# Side-chain swaps in a nanobody against an actinomycete transcriptional regulator

The target is an HTH-type transcriptional regulator MT1864/Rv1816-like C-terminal domain-containing protein from Actinomycetes.

Target sequence: MLAALAIRGWVHMTLDLELVQSCKGIGSRERLYRAVLAFLTVARERPYLYALMFITPSRDPRAIITAASRAQDVFLAIVADVVGQGDARSRGALLMSSAHGIAGMERSGQLSEKKWGTTGDQLLQQLIALLGR

Starting nanobody, numbered sequentially along the chain: QVQLVESGGALVQPGGSLRLSCAASGFGEEVPSKRWYRQAPGKEREWVAGMLMFTRFPSYEDSVKGRFTISRDDARNTVYLQMNSLKPEDTAVYYCNVYEDTDYWGQGTQVTVSS

Every structure and outcome here is a computed prediction, and none has been confirmed by experiment.

## F54V/T55V

F54V/T55V, in the binder's CDR2, is predicted to disfavor binding relative to the starting design, our first incumbent (the best design so far). The swaps replace an aromatic ring and a hydroxyl with small aliphatic groups. Neither design settles reliably on the target, so contacts cannot explain the difference.

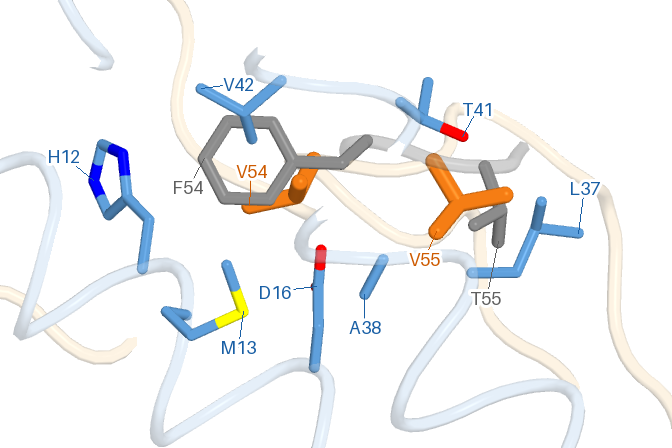
F54V/T55V near target H12, M13, D16 and V42, with old side chains in gray, new ones in orange and target residues in blue. Throughout, dashed lines are the polar contacts of just the one model drawn; only those that persist from model to model count as bonds in the text.

## R35N/T55R/F57Y

With R35N/T55R/F57Y, predicted affinity falls. The mutant removes a positive charge from CDR1 and adds both a charge and a hydroxyl to CDR2. Its placement is as uncertain as the incumbent's.

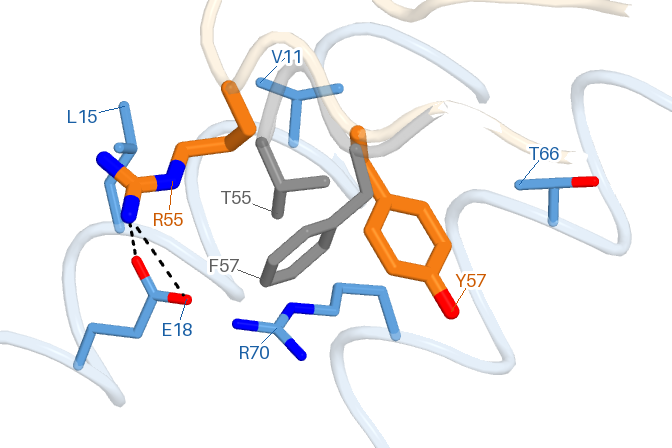
T55R and F57Y near target V11, L15, E18 and R70, with the old binder overlaid on the new pose.

## F54Y/R56M/Y99L

The affinity predicted for F54Y/R56M/Y99L trails the incumbent's. CDR2 gains a hydroxyl and loses a charge, while CDR3 gives up a ring. No dependable binding mode emerges to show which change matters.

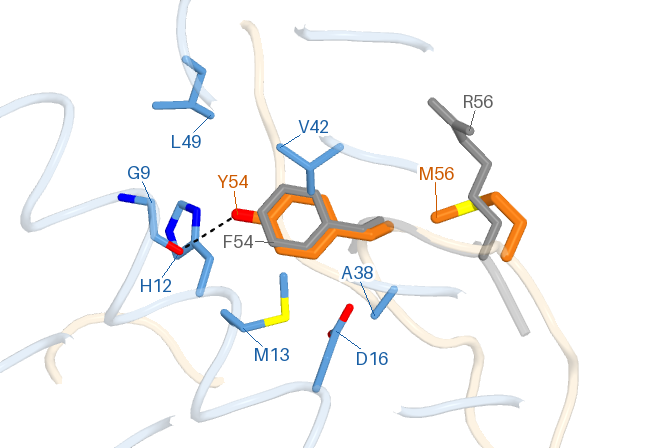
F54Y and R56M near target H12, M13, D16 and V42.

## R35Y/S59Y/D101N

The R35Y/S59Y/D101N mutant is expected to bind less strongly than the incumbent. Tyrosines often serve antibody interfaces well, but adding them to CDR1 and CDR2 while neutralizing a CDR3 acid leaves the complex unresolved.

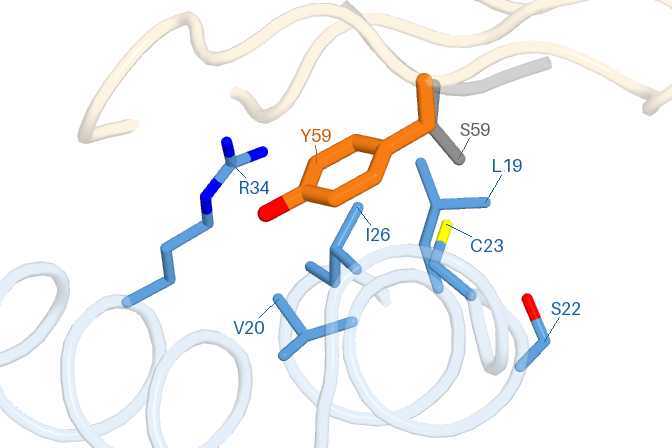
S59Y near target L19, S22, C23 and R34.

## F54S/T55I

After F54S/T55I, modelled affinity is lower. Binder position 54 becomes small and polar, and its neighbor more hydrophobic. Again, there are no trustworthy contacts to interpret.

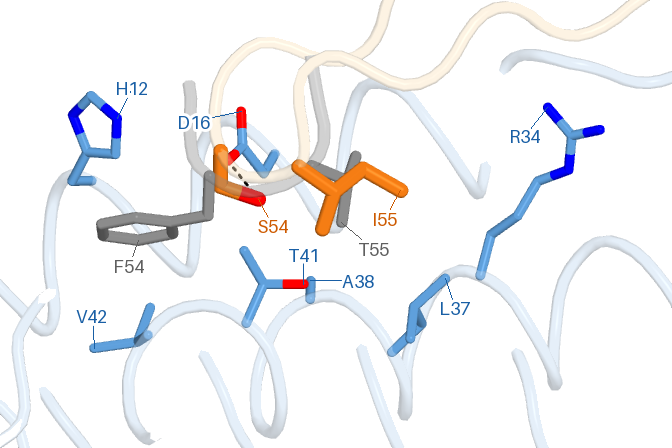
F54S/T55I near target D16, A38, T41 and V42.

## R35K/L52N/F54L

R35K/L52N/F54L is predicted to work against binding. It keeps the CDR1 charge, makes binder position 52 polar and removes the ring at 54. The binder still finds no convincing site, so the starting design remains the incumbent.

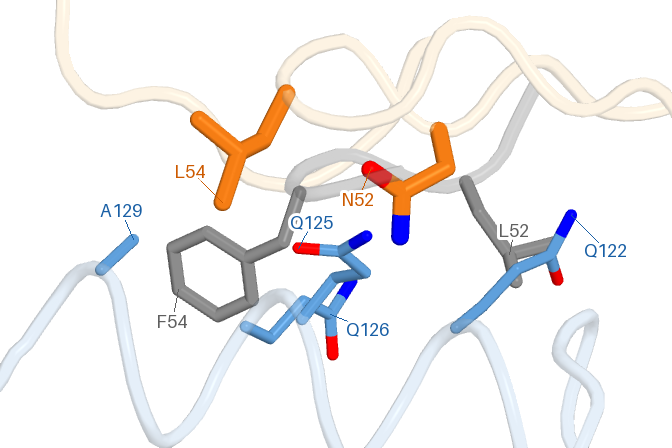
F54L and L52N near target Q122, Q125, Q126 and A129, with the old binder overlaid on the new pose.

## S33V/L52G/E100D

With S33V/L52G/E100D, predicted affinity rises sharply, and this mutant becomes the incumbent. The binder now has a credible position on the target's helices. In CDR1, V33 rests against target L15, a natural hydrophobic pairing. In CDR3, D100 forms a salt bridge with target R8. In CDR2, G52 only grazes target D16 and L19.

One plausible reading is that removing the leucine side chain lets CDR2 approach the helix, which the asparagine tried earlier may have been too large to allow. The swaps arrive together, however, so none can claim the gain alone.

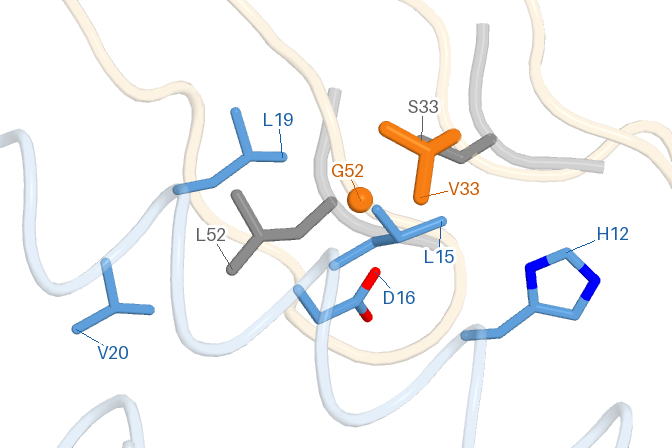
L52G and S33V near target H12, L15, D16 and L19.

## F54Y/S59K/D101K

The computed affinity of F54Y/S59K/D101K falls short of the incumbent's. Binder F54 sits among target H12, M13, D16, V42 and L49, with a backbone hydrogen bond to D16. Tyrosine keeps most of this but exchanges target L49 for A38. Binder K59 trades serine's hydrogen bond to the backbone of target L19 for one to S22, and also reaches C23. Binder K101 loses a faint contact with target R8.

Although binder T55 gains target V20, binder V33 leaves target L15, and binder R35 and W47 leave target L19. Losing that hydrophobic cover may explain the decline.

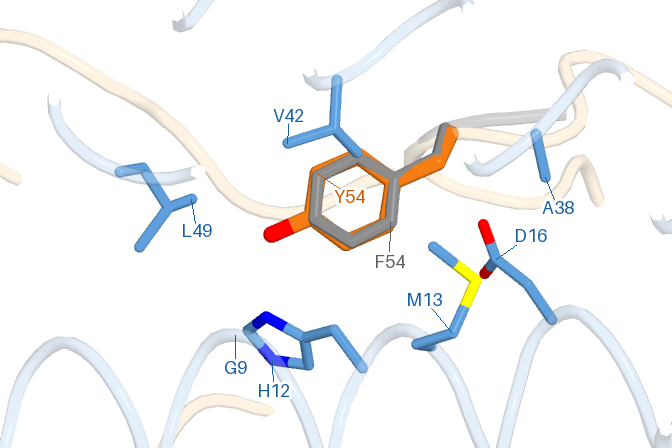
F54Y near target H12, M13, D16, A38, V42 and L49.

## F54N/F57S/D100Q

F54N/F57S/D100Q is expected to bind far less strongly than the incumbent, and it no longer docks reliably. The swaps remove the F54 ring, the F57 ring that lies against target R34 and L37, and the charge that pairs with target R8. Small polar groups probably cannot replace the buried aromatic surface, though the three losses cannot be separated.

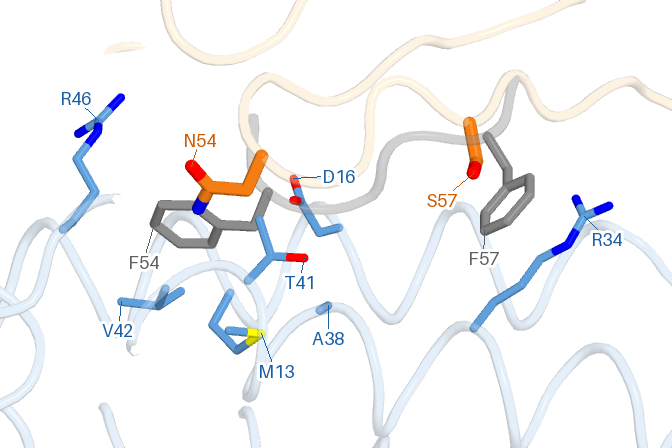
F54N and F57S near target M13, D16, R34 and V42, with the mutant overlaid on the incumbent's pose.

## R56K/F57L/D101M

After R56K/F57L/D101M, predicted affinity is about the same, and the incumbent stays. Binder K56 preserves arginine's salt bridge with target E45. Binder L57 keeps target R34 but loses L37, and framework D62 loses its hydrogen bond to the backbone of target G25. In return, binder M101 meets target V11, and binder D100 gains contact and a hydrogen bond with target H12. These gains and losses may cancel.

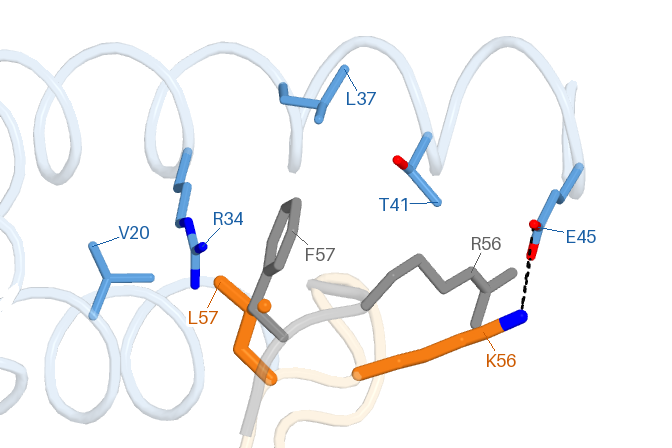
F57L and R56K near target R34, L37, T41 and E45.

## P58G/D100Y

P58G/D100Y has a roughly neutral influence on modelled binding and is not carried forward. Binder position 58 is marginal with either residue. Y100 gives up the salt bridge and merely brushes target R8 and H12. Binder T55 picks up target A38, while framework W47 and D62 lose target S22 and G25, respectively. The R8 salt bridge thus appears dispensable in this combination.

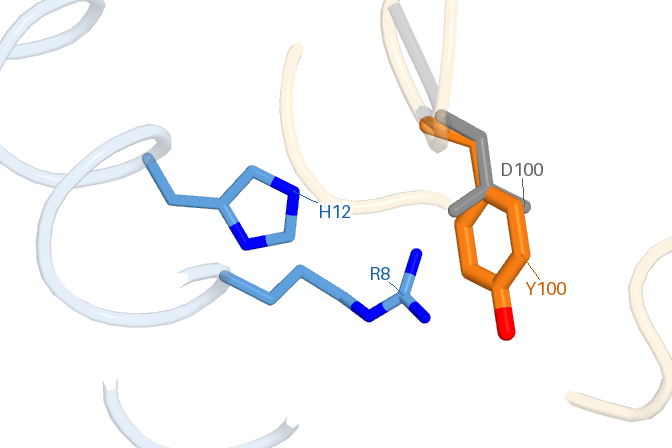
D100Y near target R8 and H12.

## E29D/V31I

With E29D/V31I, predicted affinity increases, giving a new incumbent. Neither CDR1 position holds a lasting contact with the target, before or after. The one gain lies in CDR2, where binder F57 now also meets target Y33. These conservative swaps might adjust the loops indirectly, but the contacts do not show how.

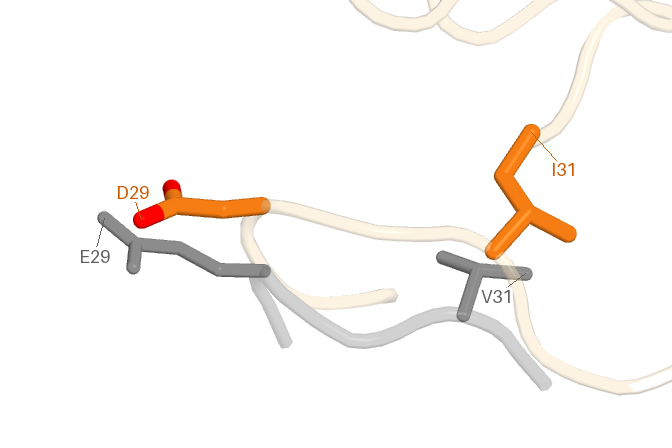
E29D/V31I, with no target residue close enough to be drawn.

## F54R/R56F/F57I

The affinity predicted for F54R/R56F/F57I lies far below the incumbent's, and the binder's placement becomes unreliable. Arginine puts a charge where binder F54 had largely hydrophobic neighbors. F56 cannot form a salt bridge with target E45, and I57 lacks the ring that spanned target Y33, R34 and L37. Any of these mismatches could contribute.

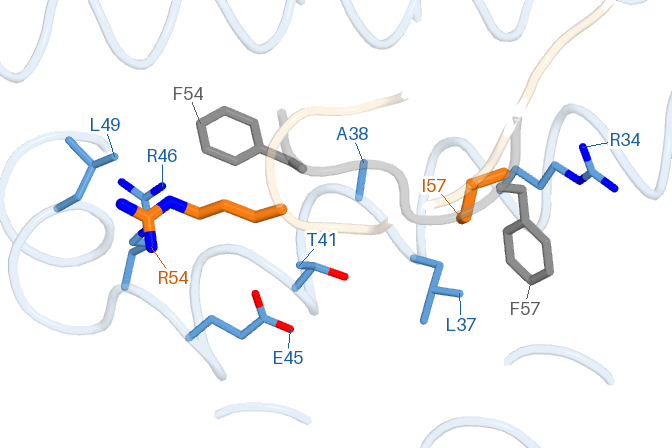
F54R and F57I near target R34, L37, E45 and L49, with the mutant overlaid on the incumbent's pose.

## R56G/F57I/D101E

R56G/F57I/D101E is expected to bind much more weakly than the incumbent. Binder G56 loses the salt bridge to target E45, and I57 retains only target R34. Binder position 101 stays clear of the target with either acid.

The losses spread: binder P32 leaves target H12, and binder F54 and T55 no longer press against target D16. Removing the charge and the ring together probably loosens CDR2 as a whole.

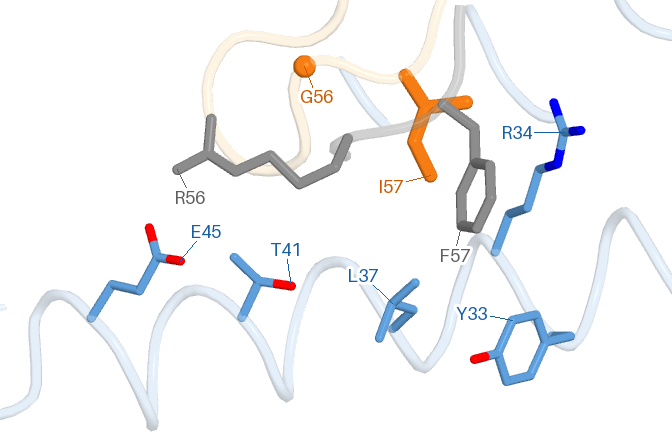
F57I and R56G near target Y33, R34, L37 and E45.

## T55S/R56K/D101E

After T55S/R56K/D101E, modelled affinity is higher, and the mutant takes over as incumbent. Binder S55 sheds threonine's packing against target D16 and A38 but keeps the backbone hydrogen bond to D16. K56 maintains the salt bridge to target E45, and E101 remains out of contact.

Nearby, binder V33 gains target H12, and binder F54 gains target R46. The smaller serine may let the loop settle more closely, but no mutant isolates it. D101E has now appeared in both a large loss and a gain, a reminder that a swap can simply be a passenger.

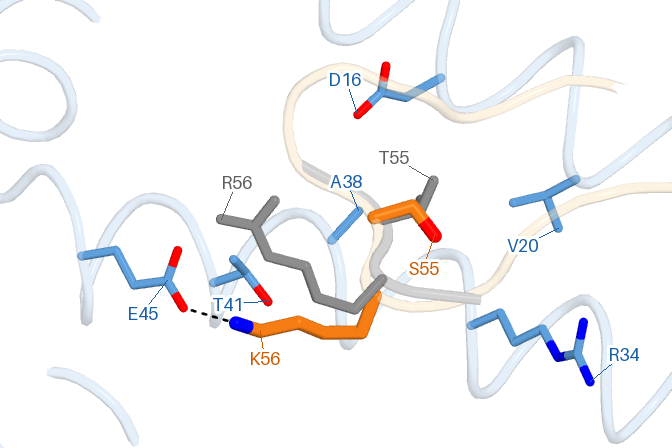
T55S and R56K near target D16, A38, T41 and E45.

## G50A/G52S/F57Y

G50A/G52S/F57Y is predicted to disfavor binding strongly. Locally, the former glycines seem to gain: binder A50 rests on target L19, and S52 touches and hydrogen-bonds to target D16. Yet binder Y57 loses target Y33 and L37, keeping only R34. Binder R35, W47 and F54 also lose target L19, S22 and R46, respectively.

The added side chains may prop the surfaces apart, or the tyrosine hydroxyl may fit poorly. A new hydrogen bond has to be weighed against what is lost around it.

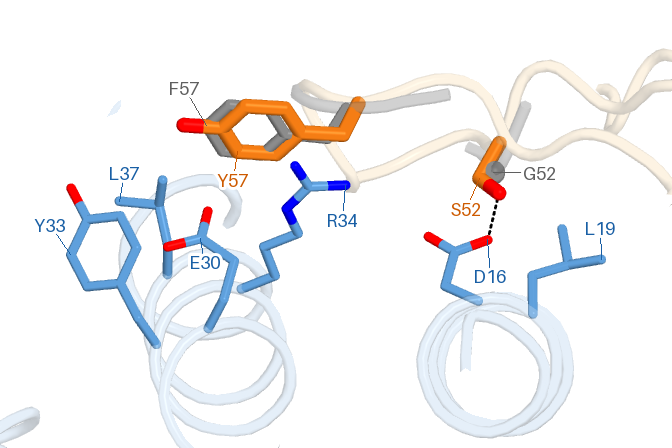
F57Y and G52S near target D16, L19, Y33, R34 and L37.

## G50F/G52S/S55G

With G50F/G52S/S55G, predicted affinity drops steeply, and no dependable complex remains. In the incumbent, binder G50 and G52 skim target L19, with G52 also near D16, so a ring and a serine may crowd the helix. Glycine at 55 could also loosen the backbone that bonds to target D16. Both mutants carrying G52S fare badly, though each includes other swaps.

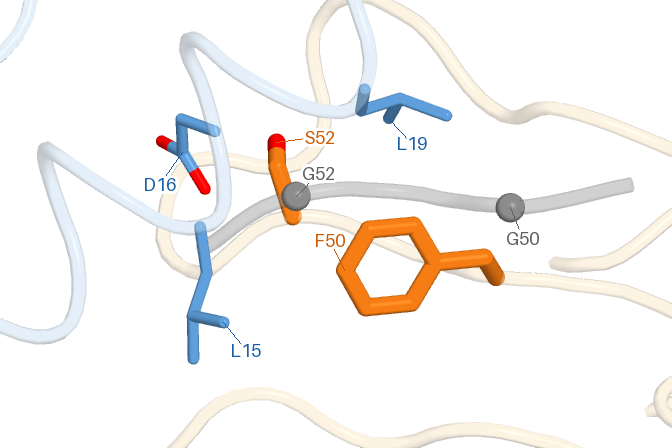
G50F and G52S near target L15, D16 and L19.

## M51Y/F54L/Y99N

The computed affinity of M51Y/F54L/Y99N trails the incumbent's, and the binder shifts on the target. Binder position 51 only grazes target L19 either way. L54 keeps target M13, D16 and V42 and adds A38 and a backbone hydrogen bond to T41, but loses G9, H12, R46 and L49. N99 just brushes target L15, whereas tyrosine covered both V11 and L15.

Binder V33 moves from target H12 to D16, and binder S55 adds hydrogen bonds to target D16 and R34. Binder E30 loses its salt bridge to target R46, and binder R35 leaves target L19. The new polar contacts apparently fail to repay the lost aromatic surface.

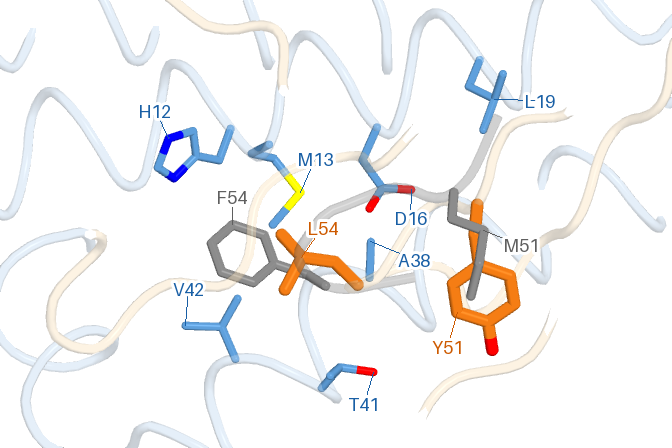
F54L and M51Y near target H12, M13, D16, L19 and V42.

## What the predictions favor on this target

The best design is the last incumbent, carrying E29D/V31I/S33V/L52G/T55S/R56K/E100D/D101E. It is predicted to bind far better than the start, with moderate confidence in its interface.

Final sequence: QVQLVESGGALVQPGGSLRLSCAASGFGDEIPVKRWYRQAPGKEREWVAGMGMFSKFPSYEDSVKGRFTISRDDARNTVYLQMNSLKPEDTAVYYCNVYDETDYWGQGTQVTVSS

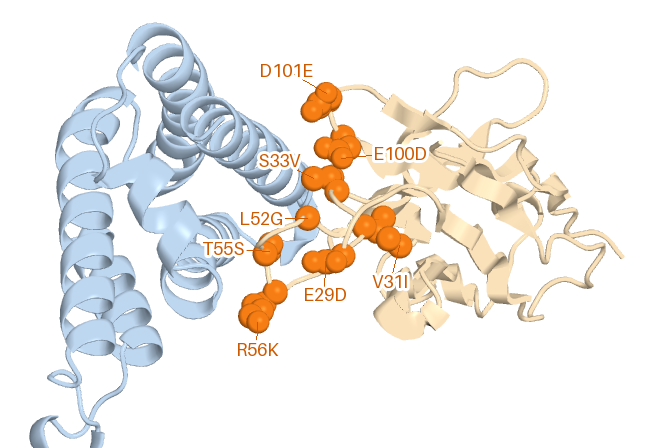
The whole final complex, with the target in pale blue, the binder in pale orange and side chains that differ from the start as orange spheres.

CDR2 carries most of the modelled interface. The predictions favor phenylalanine at binder 54, among target G9, H12, M13, D16, V42, R46 and L49; every mutant replacing it fares worse, though always alongside other swaps. They also favor phenylalanine at 57, against target Y33, R34 and L37, with leucine tolerated in one combination. Binder 53 to 55 offer backbone hydrogen bonds to target D16, and glycines at 50 and 52 appear to leave room for that close approach.

Around this core, the target's V11, H12, L15 and L19 suit nonpolar surface, supplied by binder P32, V33, M53, Y99, framework W47 and R35, presumably through its aliphatic stem. Binder S59 hydrogen-bonds to the backbone of target L19, and framework D62 and K65 to that of G25. Among the charges, the predictions favor lysine or arginine at binder 56 for target E45. Binder E30 and D100 pair with target R46 and R8, although the latter bridge seems optional.

The changes to avoid, on these predictions, are added bulk at binder 50 and 52, small polar or charged replacements for the contacting aromatics, loss of the positive charge at 56, and new polar contacts bought by uncovering target L15 and L19.